# Side-chain changes in a minibinder against an Enterococcus DUF4809 family protein

The target is a DUF4809 family protein from Enterococcus: MQATISHSTDLINGGCNACPTIKTMSYTLTLGQVTTPLEELDVPSLVMAIVLQAGFRQTLVMDFMDECIEFQYEEKRVRFVEQFGKQIYKTDEQEIISTQHQSTELLFQQVNQILTELFEIEAVAFVVV

The starting minibinder is: GRRRRRFVRIRLDIAALLSKDASAETLRKYIPALREFLARTERSGRSRRIRRFARTVLARLEARLAQ

Computed backbone of the complex, before any changes:
């Protein structure tokens, strides 16, 4: 399965001599025929976009000291938690700690580790354009 | 041992909740819960990505209710 990551720069108010020009940057993920805007190019944004398209439901759990985003498909449950400065994906059997500072190659590798080992879905071939 | 507080897990189907079809009653049910969660977690600095997600949901619910 192949996903395309695109980024764009938009200039706003460039048609007015007195108006400032504002440069905005955005990322999008295209997987199949679906294009999803990304808040950031990081592990949580990529995983969320891909697993929602794969049919996982997301639940925001707001419980004191136990907050998480839970992803569920049939009997599979994966939780995203943030504890002690770490972002962690976990099941009852195992966990994977995501890192904050990665090259694009390492980022995609860790996303695919999480997708295949925890979510049990097909790895994604990422292409940056 | 101190007495443990009990918290009810709040479960939000995010796509359905953010749809244009969500009722005002539903929105009024979850907005205070989101505000309380954000207030209780503000000083700790933990759960930054989850808190950011919750703020985005709250902002969209409040905008929807104002329509």
């Amino acid at each position: 399965m192949q996903a395309t990551i695109s980024h764009s720069t938009d200039l706003i108010n460039g048609g007015c001599n007195a108006c400032p020009t504002i440069k905005t940057m955005s990322y999008t993920l295209t997987l199949g025929q679906v294009t999803t805007p990304l808040e950031e190019l990081d592990v949580p944004s990529l995983v969320m976009a891909i697993v929602l398209q794969a049919g996982f439901r997301q639940t925001l759990v707001m419980d004191f000291m136990d907050e998480c985003i839970e992803f569920q498909y049939e009997e599979k449950r994966v939780r995203f938690v943030e504890q002690f400065g770490k972002q962690i994906y976990k099941t009852d059997e195992q966990e994977i700690i995501s890192t904050q500072h990665q090259s694009t190659e390492l980022l995609f590798q860790q996303v695919n580790q999480i997708l295949t080992e925890l979510f049990e879905i097909e790895a994604v071939a990422f292409v940056v354009v | 041992g101190r007495r443990r507080r009990r918290f009810v897990r709040i479960r939000l189907d995010i796509a359905a909740l953010l749809s244009k079809d969500a009722s005002a009653e539903t929105l009024r049910k979850y907005i205070p819960a989101l505000r309380e969660f954000l207030a209780r977690t503000e000083r700790s600095g933990r759960s930054r990505r989850i808190r950011r997600f919750a703020r985005t949901v709250l902002a969209r619910l409040e905008a929807r209710l104002a329509q």

All structures and outcomes here come from computation, not from laboratory measurement.

## Arg40 to Met and Ser47 to Tyr

This variant is a far poorer predicted binder than the starting design. Binder Ser47 originally hydrogen-bonds to target Glu67, while Arg40 has no consistent partner. Tyrosine may be too bulky for that spot, but the variant cannot be placed reliably, and neither change is tested alone.

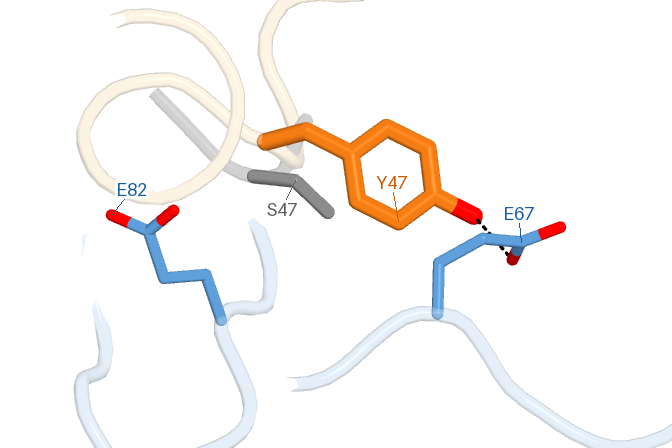
Ser47 to Tyr beside target Glu67 and Glu82, with the old side chain gray, the new one orange and target residues blue. The close-ups each come from a single predicted structure, whose polar contacts are dashed; only those that persist from model to model count as bonds in the text.

## Ile14 to Ser

Predicted binding is about the same, so the starting design stays. Serine gives up the isoleucine's packing against target Gln58. The binder shifts and forms new salt bridges to target Arg57, Glu67 and Glu40, which may compensate.

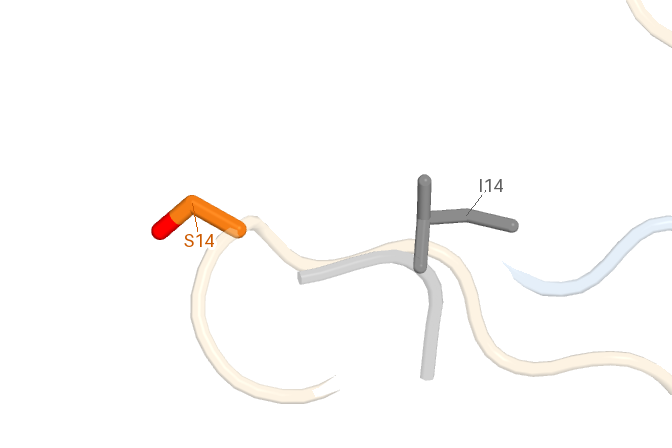
Ile14 to Ser, with the old binder overlaid on the new pose.

## Arg48 to Pro

The result is a better predicted binder, and Pro48 is carried forward. A backbone hydrogen bond to target Glu82 gives way to packing against that residue. Proline often suits the start of a helix, so it may also steady the binder's third helix.

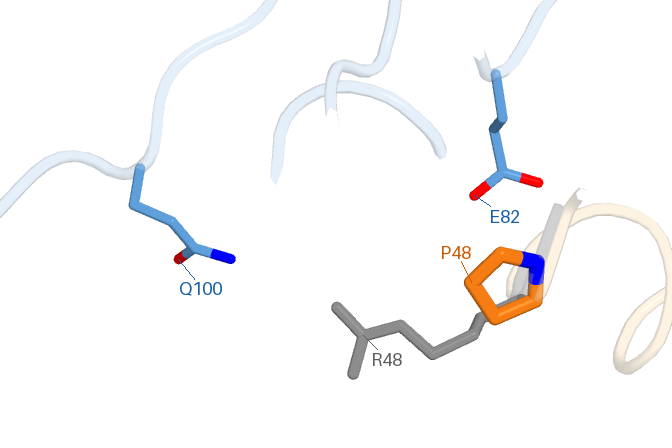
Arg48 to Pro near target Glu82 and Gln100.

## Leu12 to Ser and Ile50 to His

Compared with the best design so far, this is a much poorer predicted binder, with no dependable placement. Binder Leu12 normally lies on a strand against target Leu60 and Met62, and binder Ile50 against target Cys68, Ile69, Phe80 and Glu82. Polar replacements probably suit these largely hydrophobic patches badly.

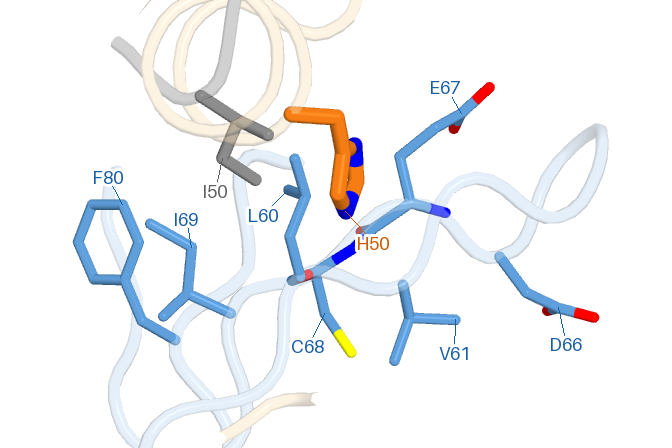
Ile50 to His, overlaid on the earlier pose, near target Cys68, Ile69 and Phe80.

## Phe37 to Leu and Ile50 to Phe

Together these make a far poorer predicted binder. On the binder's second helix, Leu37 keeps target Met62 but loses Glu67, while Phe50 trades target Ile69 and Phe80 for Leu60 and Glu67. Binder Ile10 and Leu12 also lose packing, suggesting that shape matters as well as hydrophobicity.

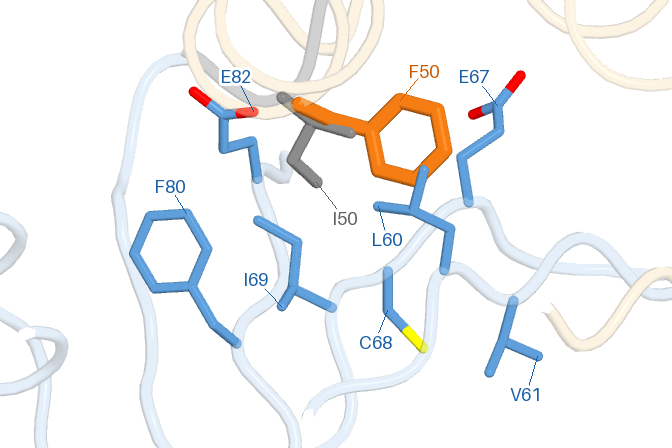
Ile50 to Phe among target Leu60, Glu67, Cys68 and Phe80.

## Phe53 to Val

The variant is a comparable predicted binder and is not kept. From the third helix, valine still reaches target Met48 and Ile69, exchanging Gln58 and Leu60 for Pro44 and Phe64 as the binder shifts. A smaller hydrophobic residue seems acceptable here.

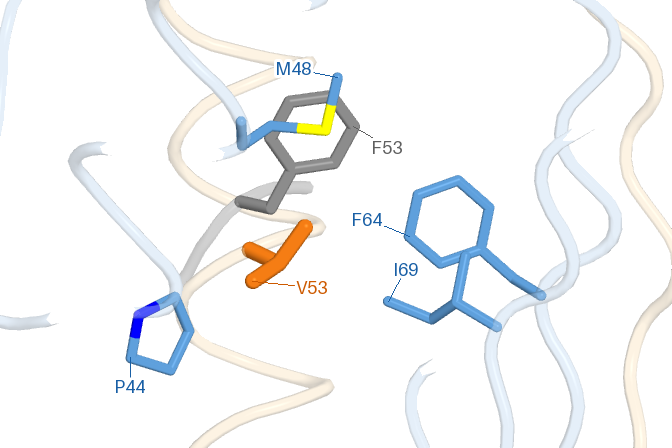
Phe53 to Val near target Pro44, Met48, Phe64 and Ile69, with the old binder overlaid on the new pose.

## Arg52 to Gln

Little changes in predicted binding, and Arg52 stays. Its salt bridges to target Glu39 and Glu40 are replaced by a hydrogen bond to Glu39, so a neutral polar group may be enough beside this acidic loop.

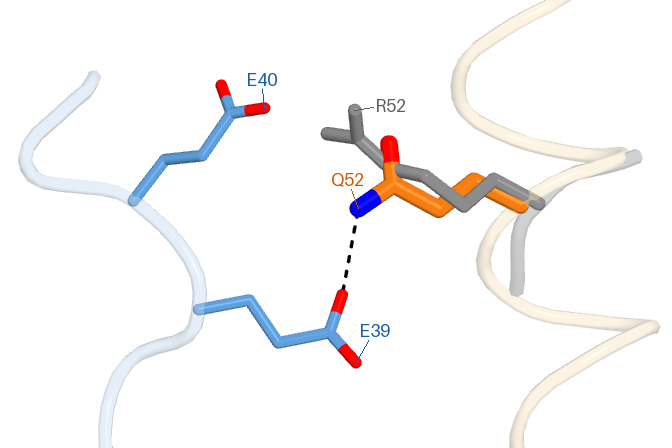
Arg52 to Gln beside target Glu39 and Glu40.

## Ile10 to Gly and Ala16 to Tyr

This pair gives a better predicted binder, and both changes are kept. Gly10 loses side-chain packing on target Met62 but retains their backbone pairing and adds a backbone hydrogen bond to target Asp63. Tyr16 only grazes target Arg57, where alanine had no lasting contact.

Elsewhere, binder Asp13 forms a salt bridge with target Arg57, and binder Ile14 and Phe37 reach target Leu60. The binder may be settling more snugly, though neither change can be credited alone.

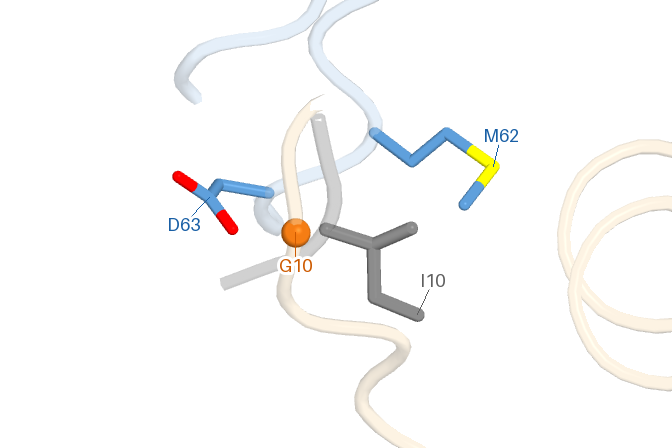
Ile10 to Gly beside target Met62 and Asp63.

## Phe37 to Ile

A far poorer predicted binder results, and its position on the target is uncertain. The phenylalanine ring spans target Leu60, Met62 and Glu67, a surface that the shorter, branched isoleucine probably cannot cover.

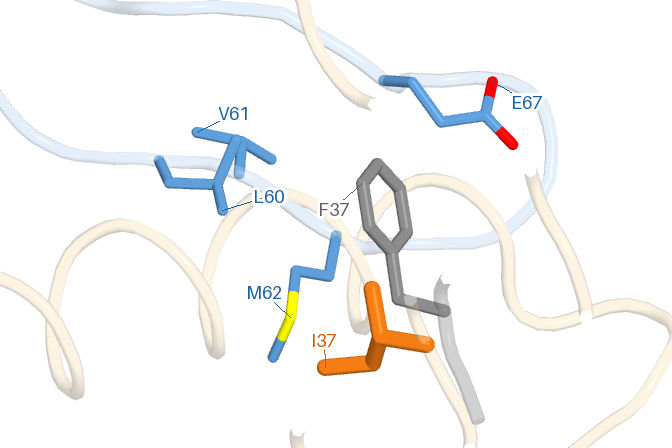
Phe37 to Ile, overlaid on the earlier pose, near target Leu60, Met62 and Glu67.

## Phe7 to Glu

As a predicted binder, this roughly ties the best design so far and is not adopted. The binder's loop loses its packing against target Phe64, which suggests that this aromatic contact contributes little.

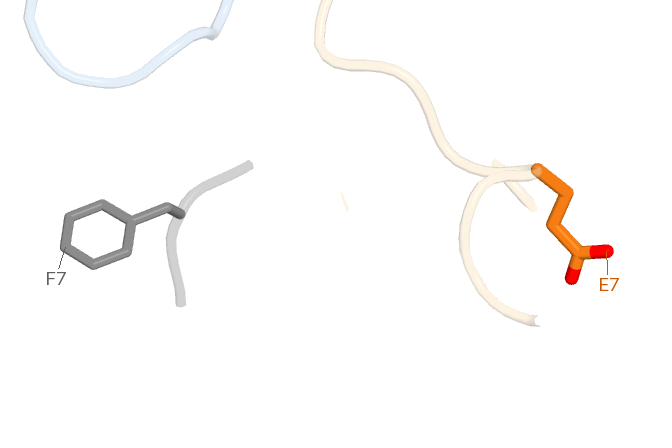
Phe7 to Glu, with the old binder overlaid on the new pose.

## Arg9 to Glu and Arg40 to Glu

Predicted binding holds about level, and both arginines stay. Position 9 only brushes the target either way. Glu40 loses the arginine's contacts with target Met62 and Phe64 and its salt bridge to Glu67. Binder Ser47 and Ile50 pick up that glutamate, perhaps offsetting the loss.

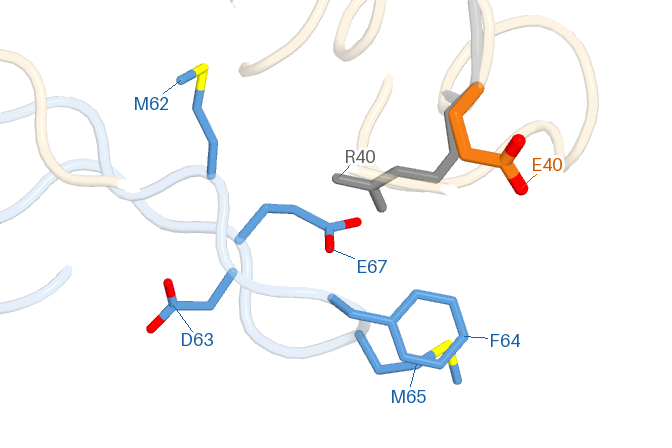
Arg40 to Glu near target Met62, Phe64 and Glu67.

## Gly1 to Pro and Ile14 to Arg

This is a much poorer predicted binder, without a trustworthy pose. Binder Gly1 has no stable contact, whereas Ile14 pairs with the backbone of target Gln58 and rests against Gln58 and Leu60. The long, charged arginine is the likelier cause, though it is not tested separately.

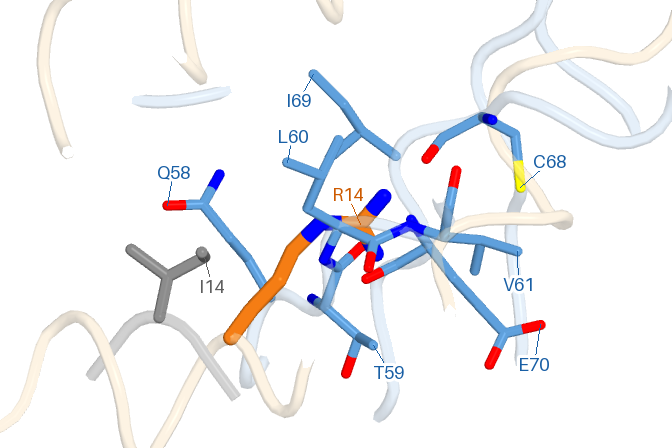
Ile14 to Arg, overlaid on the earlier pose, near target Gln58 and Leu60.

## Arg40 to Ser and Phe53 to Glu

The two changes yield a far poorer predicted binder that cannot be placed with confidence. Binder Arg40 has already been replaced at little cost, so suspicion falls on Glu53, which would put a charge against hydrophobic target Met48 and Ile69.

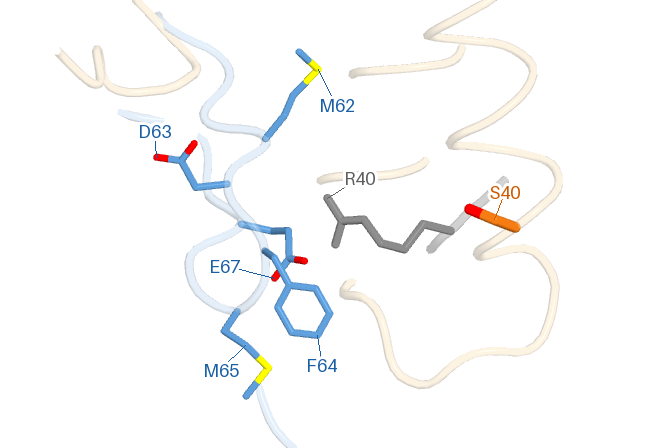
Arg40 to Ser, overlaid on the earlier pose, near target Met62, Phe64 and Glu67.

## Arg40 to Gln and Arg52 to Glu

Predicted binding is far poorer, and no reliable pose emerges. Binder Arg40 normally pairs with target Glu67, and binder Arg52 with target Glu39 and Glu40. Since glutamine is tolerated at 52, repulsion from the acidic loop is plausible, although losing both arginines could also matter.

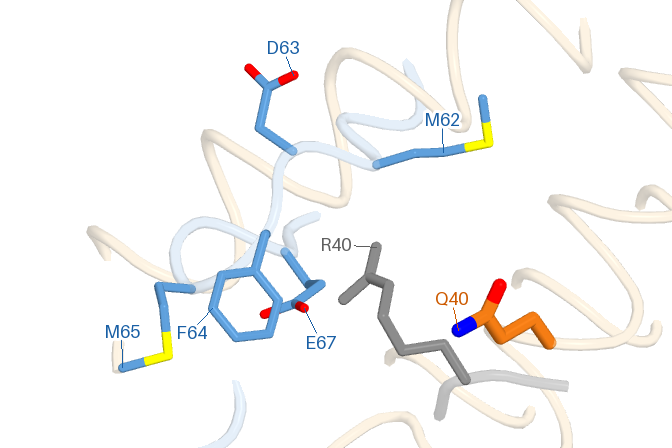
Arg40 to Gln, overlaid on the earlier pose, near target Met62, Phe64 and Glu67.

## Ile14 to Tyr and Ile50 to Tyr

The variant is a much poorer predicted binder, with uncertain placement. Binder Ile14 fits against target Gln58 and Leu60, and binder Ile50 against the patch around target Ile69 and Phe80. Either site may lack room for tyrosine.

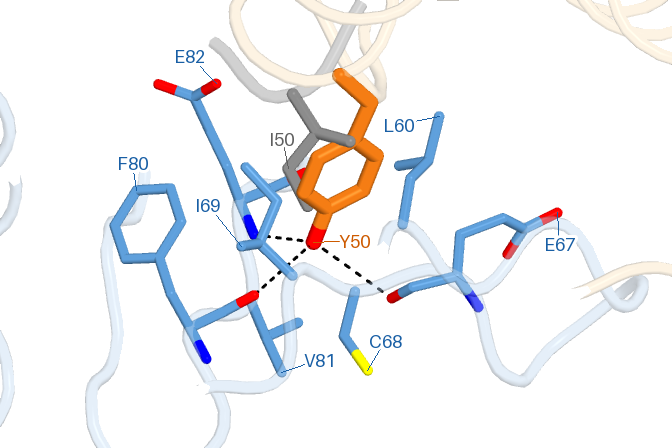
Ile50 to Tyr among target Cys68, Ile69, Phe80 and Glu82.

## Arg11 to Phe

This change alone makes a far poorer predicted binder, with no convincing pose. From the binder's strand, arginine lies across target Thr59 and Val61 and forms a salt bridge with Glu70. Phenylalanine cannot supply that charge pairing, which may explain the drop.

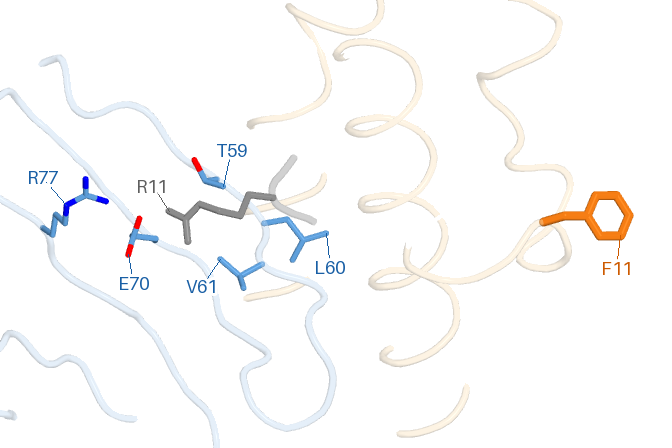
Arg11 to Phe, overlaid on the earlier pose, near target Thr59, Val61 and Glu70.

## Ile14 to Trp

Tryptophan gives a much poorer predicted binder. It still touches target Gln58 but loses the backbone hydrogen bond there and the packing on Leu60. With serine tolerated earlier, excess bulk looks like the problem at this position.

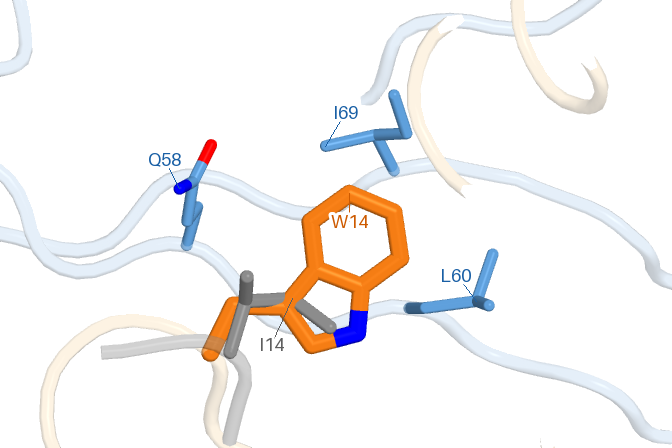
Ile14 to Trp near target Gln58, Leu60 and Ile69.

## Leu34 to Val and Arg49 to Thr

The pair makes a better predicted binder and is carried forward. Binder position 34 makes only glancing contact before and after. Thr49 loses the hydrogen bond to target Ser45 but keeps the Phe80 packing and the backbone bond to Glu82. It adds packing on target Pro44 and hydrogen bonds to Glu82 and Gln87.

Binder Ala15 also gains backbone pairing with target Gln58. Threonine's compact mix of methyl and hydroxyl groups plausibly helps, but its effect is not isolated.

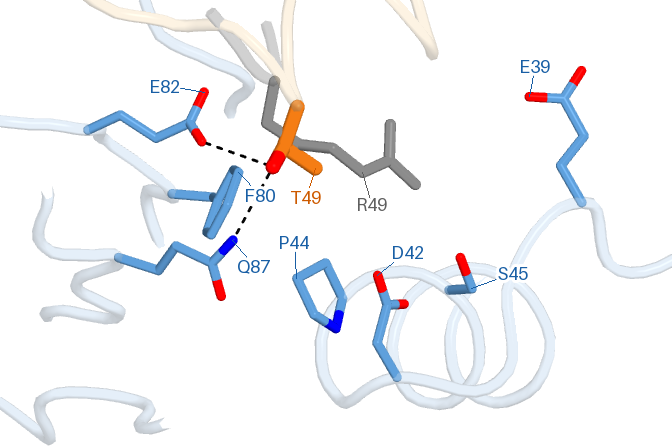
Arg49 to Thr among target Pro44, Ser45, Phe80, Glu82 and Gln87.

## Ile50 to Ala

Against the best design so far, this is a far poorer predicted binder. Alanine keeps the backbone hydrogen bond to target Glu82 but loses the packing on Glu67, Cys68, Ile69 and Phe80. That points to the isoleucine side chain as an anchor.

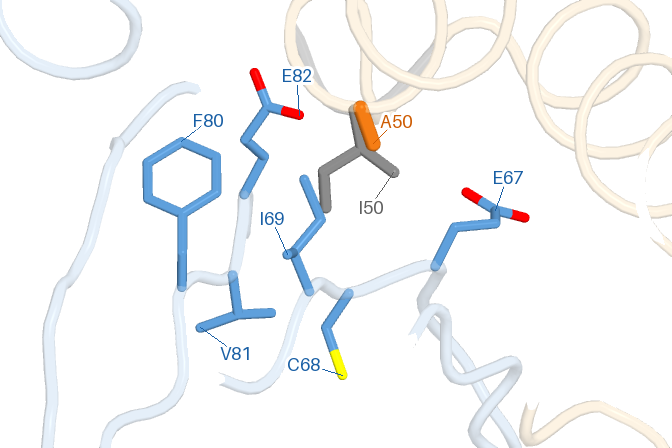
Ile50 to Ala near target Glu67, Cys68, Ile69 and Phe80.

## What the predictions favor

The best design overall carries Ile10 to Gly, Ala16 to Tyr, Leu34 to Val, Arg48 to Pro and Arg49 to Thr. It is a far better predicted binder than the start, with a confidently modelled interface.

Its sequence is: GRRRRRFVRGRLDIAYLLSKDASAETLRKYIPAVREFLARTERSGRSPTIRRFARTVLARLEARLAQ

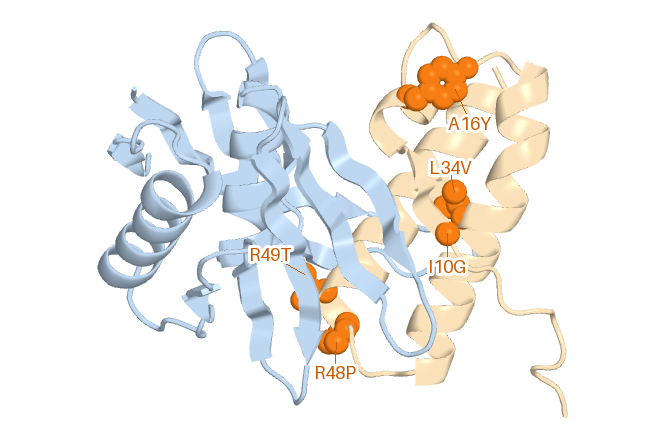
The final complex, with the target pale blue, the binder pale orange and side chains that differ from the start as orange spheres.

The predictions favor a binder whose backbone, from positions 10 to 15, pairs with target Met62, Leu60 and Gln58. Along that stretch, binder Leu12 and Ile14 cover target Leu60, and binder Arg11 reaches target Glu70. Well-fitted hydrophobic side chains appear to carry much of the rest: the binder's aromatic Phe37, branched Ile50, and either phenylalanine or valine at 53.

Around this core, the predictions favor proline at binder position 48, a positive or neutral polar residue at 52, and the pairs Gly10 with Tyr16 and Val34 with Thr49. They disfavor bulky residues at 14, phenylalanine at 11, isoleucine at 37, and shrinking Ile50. On the less direct evidence of paired changes, also avoid rings at 50, serine at 12, and negative charge at 52 or 53.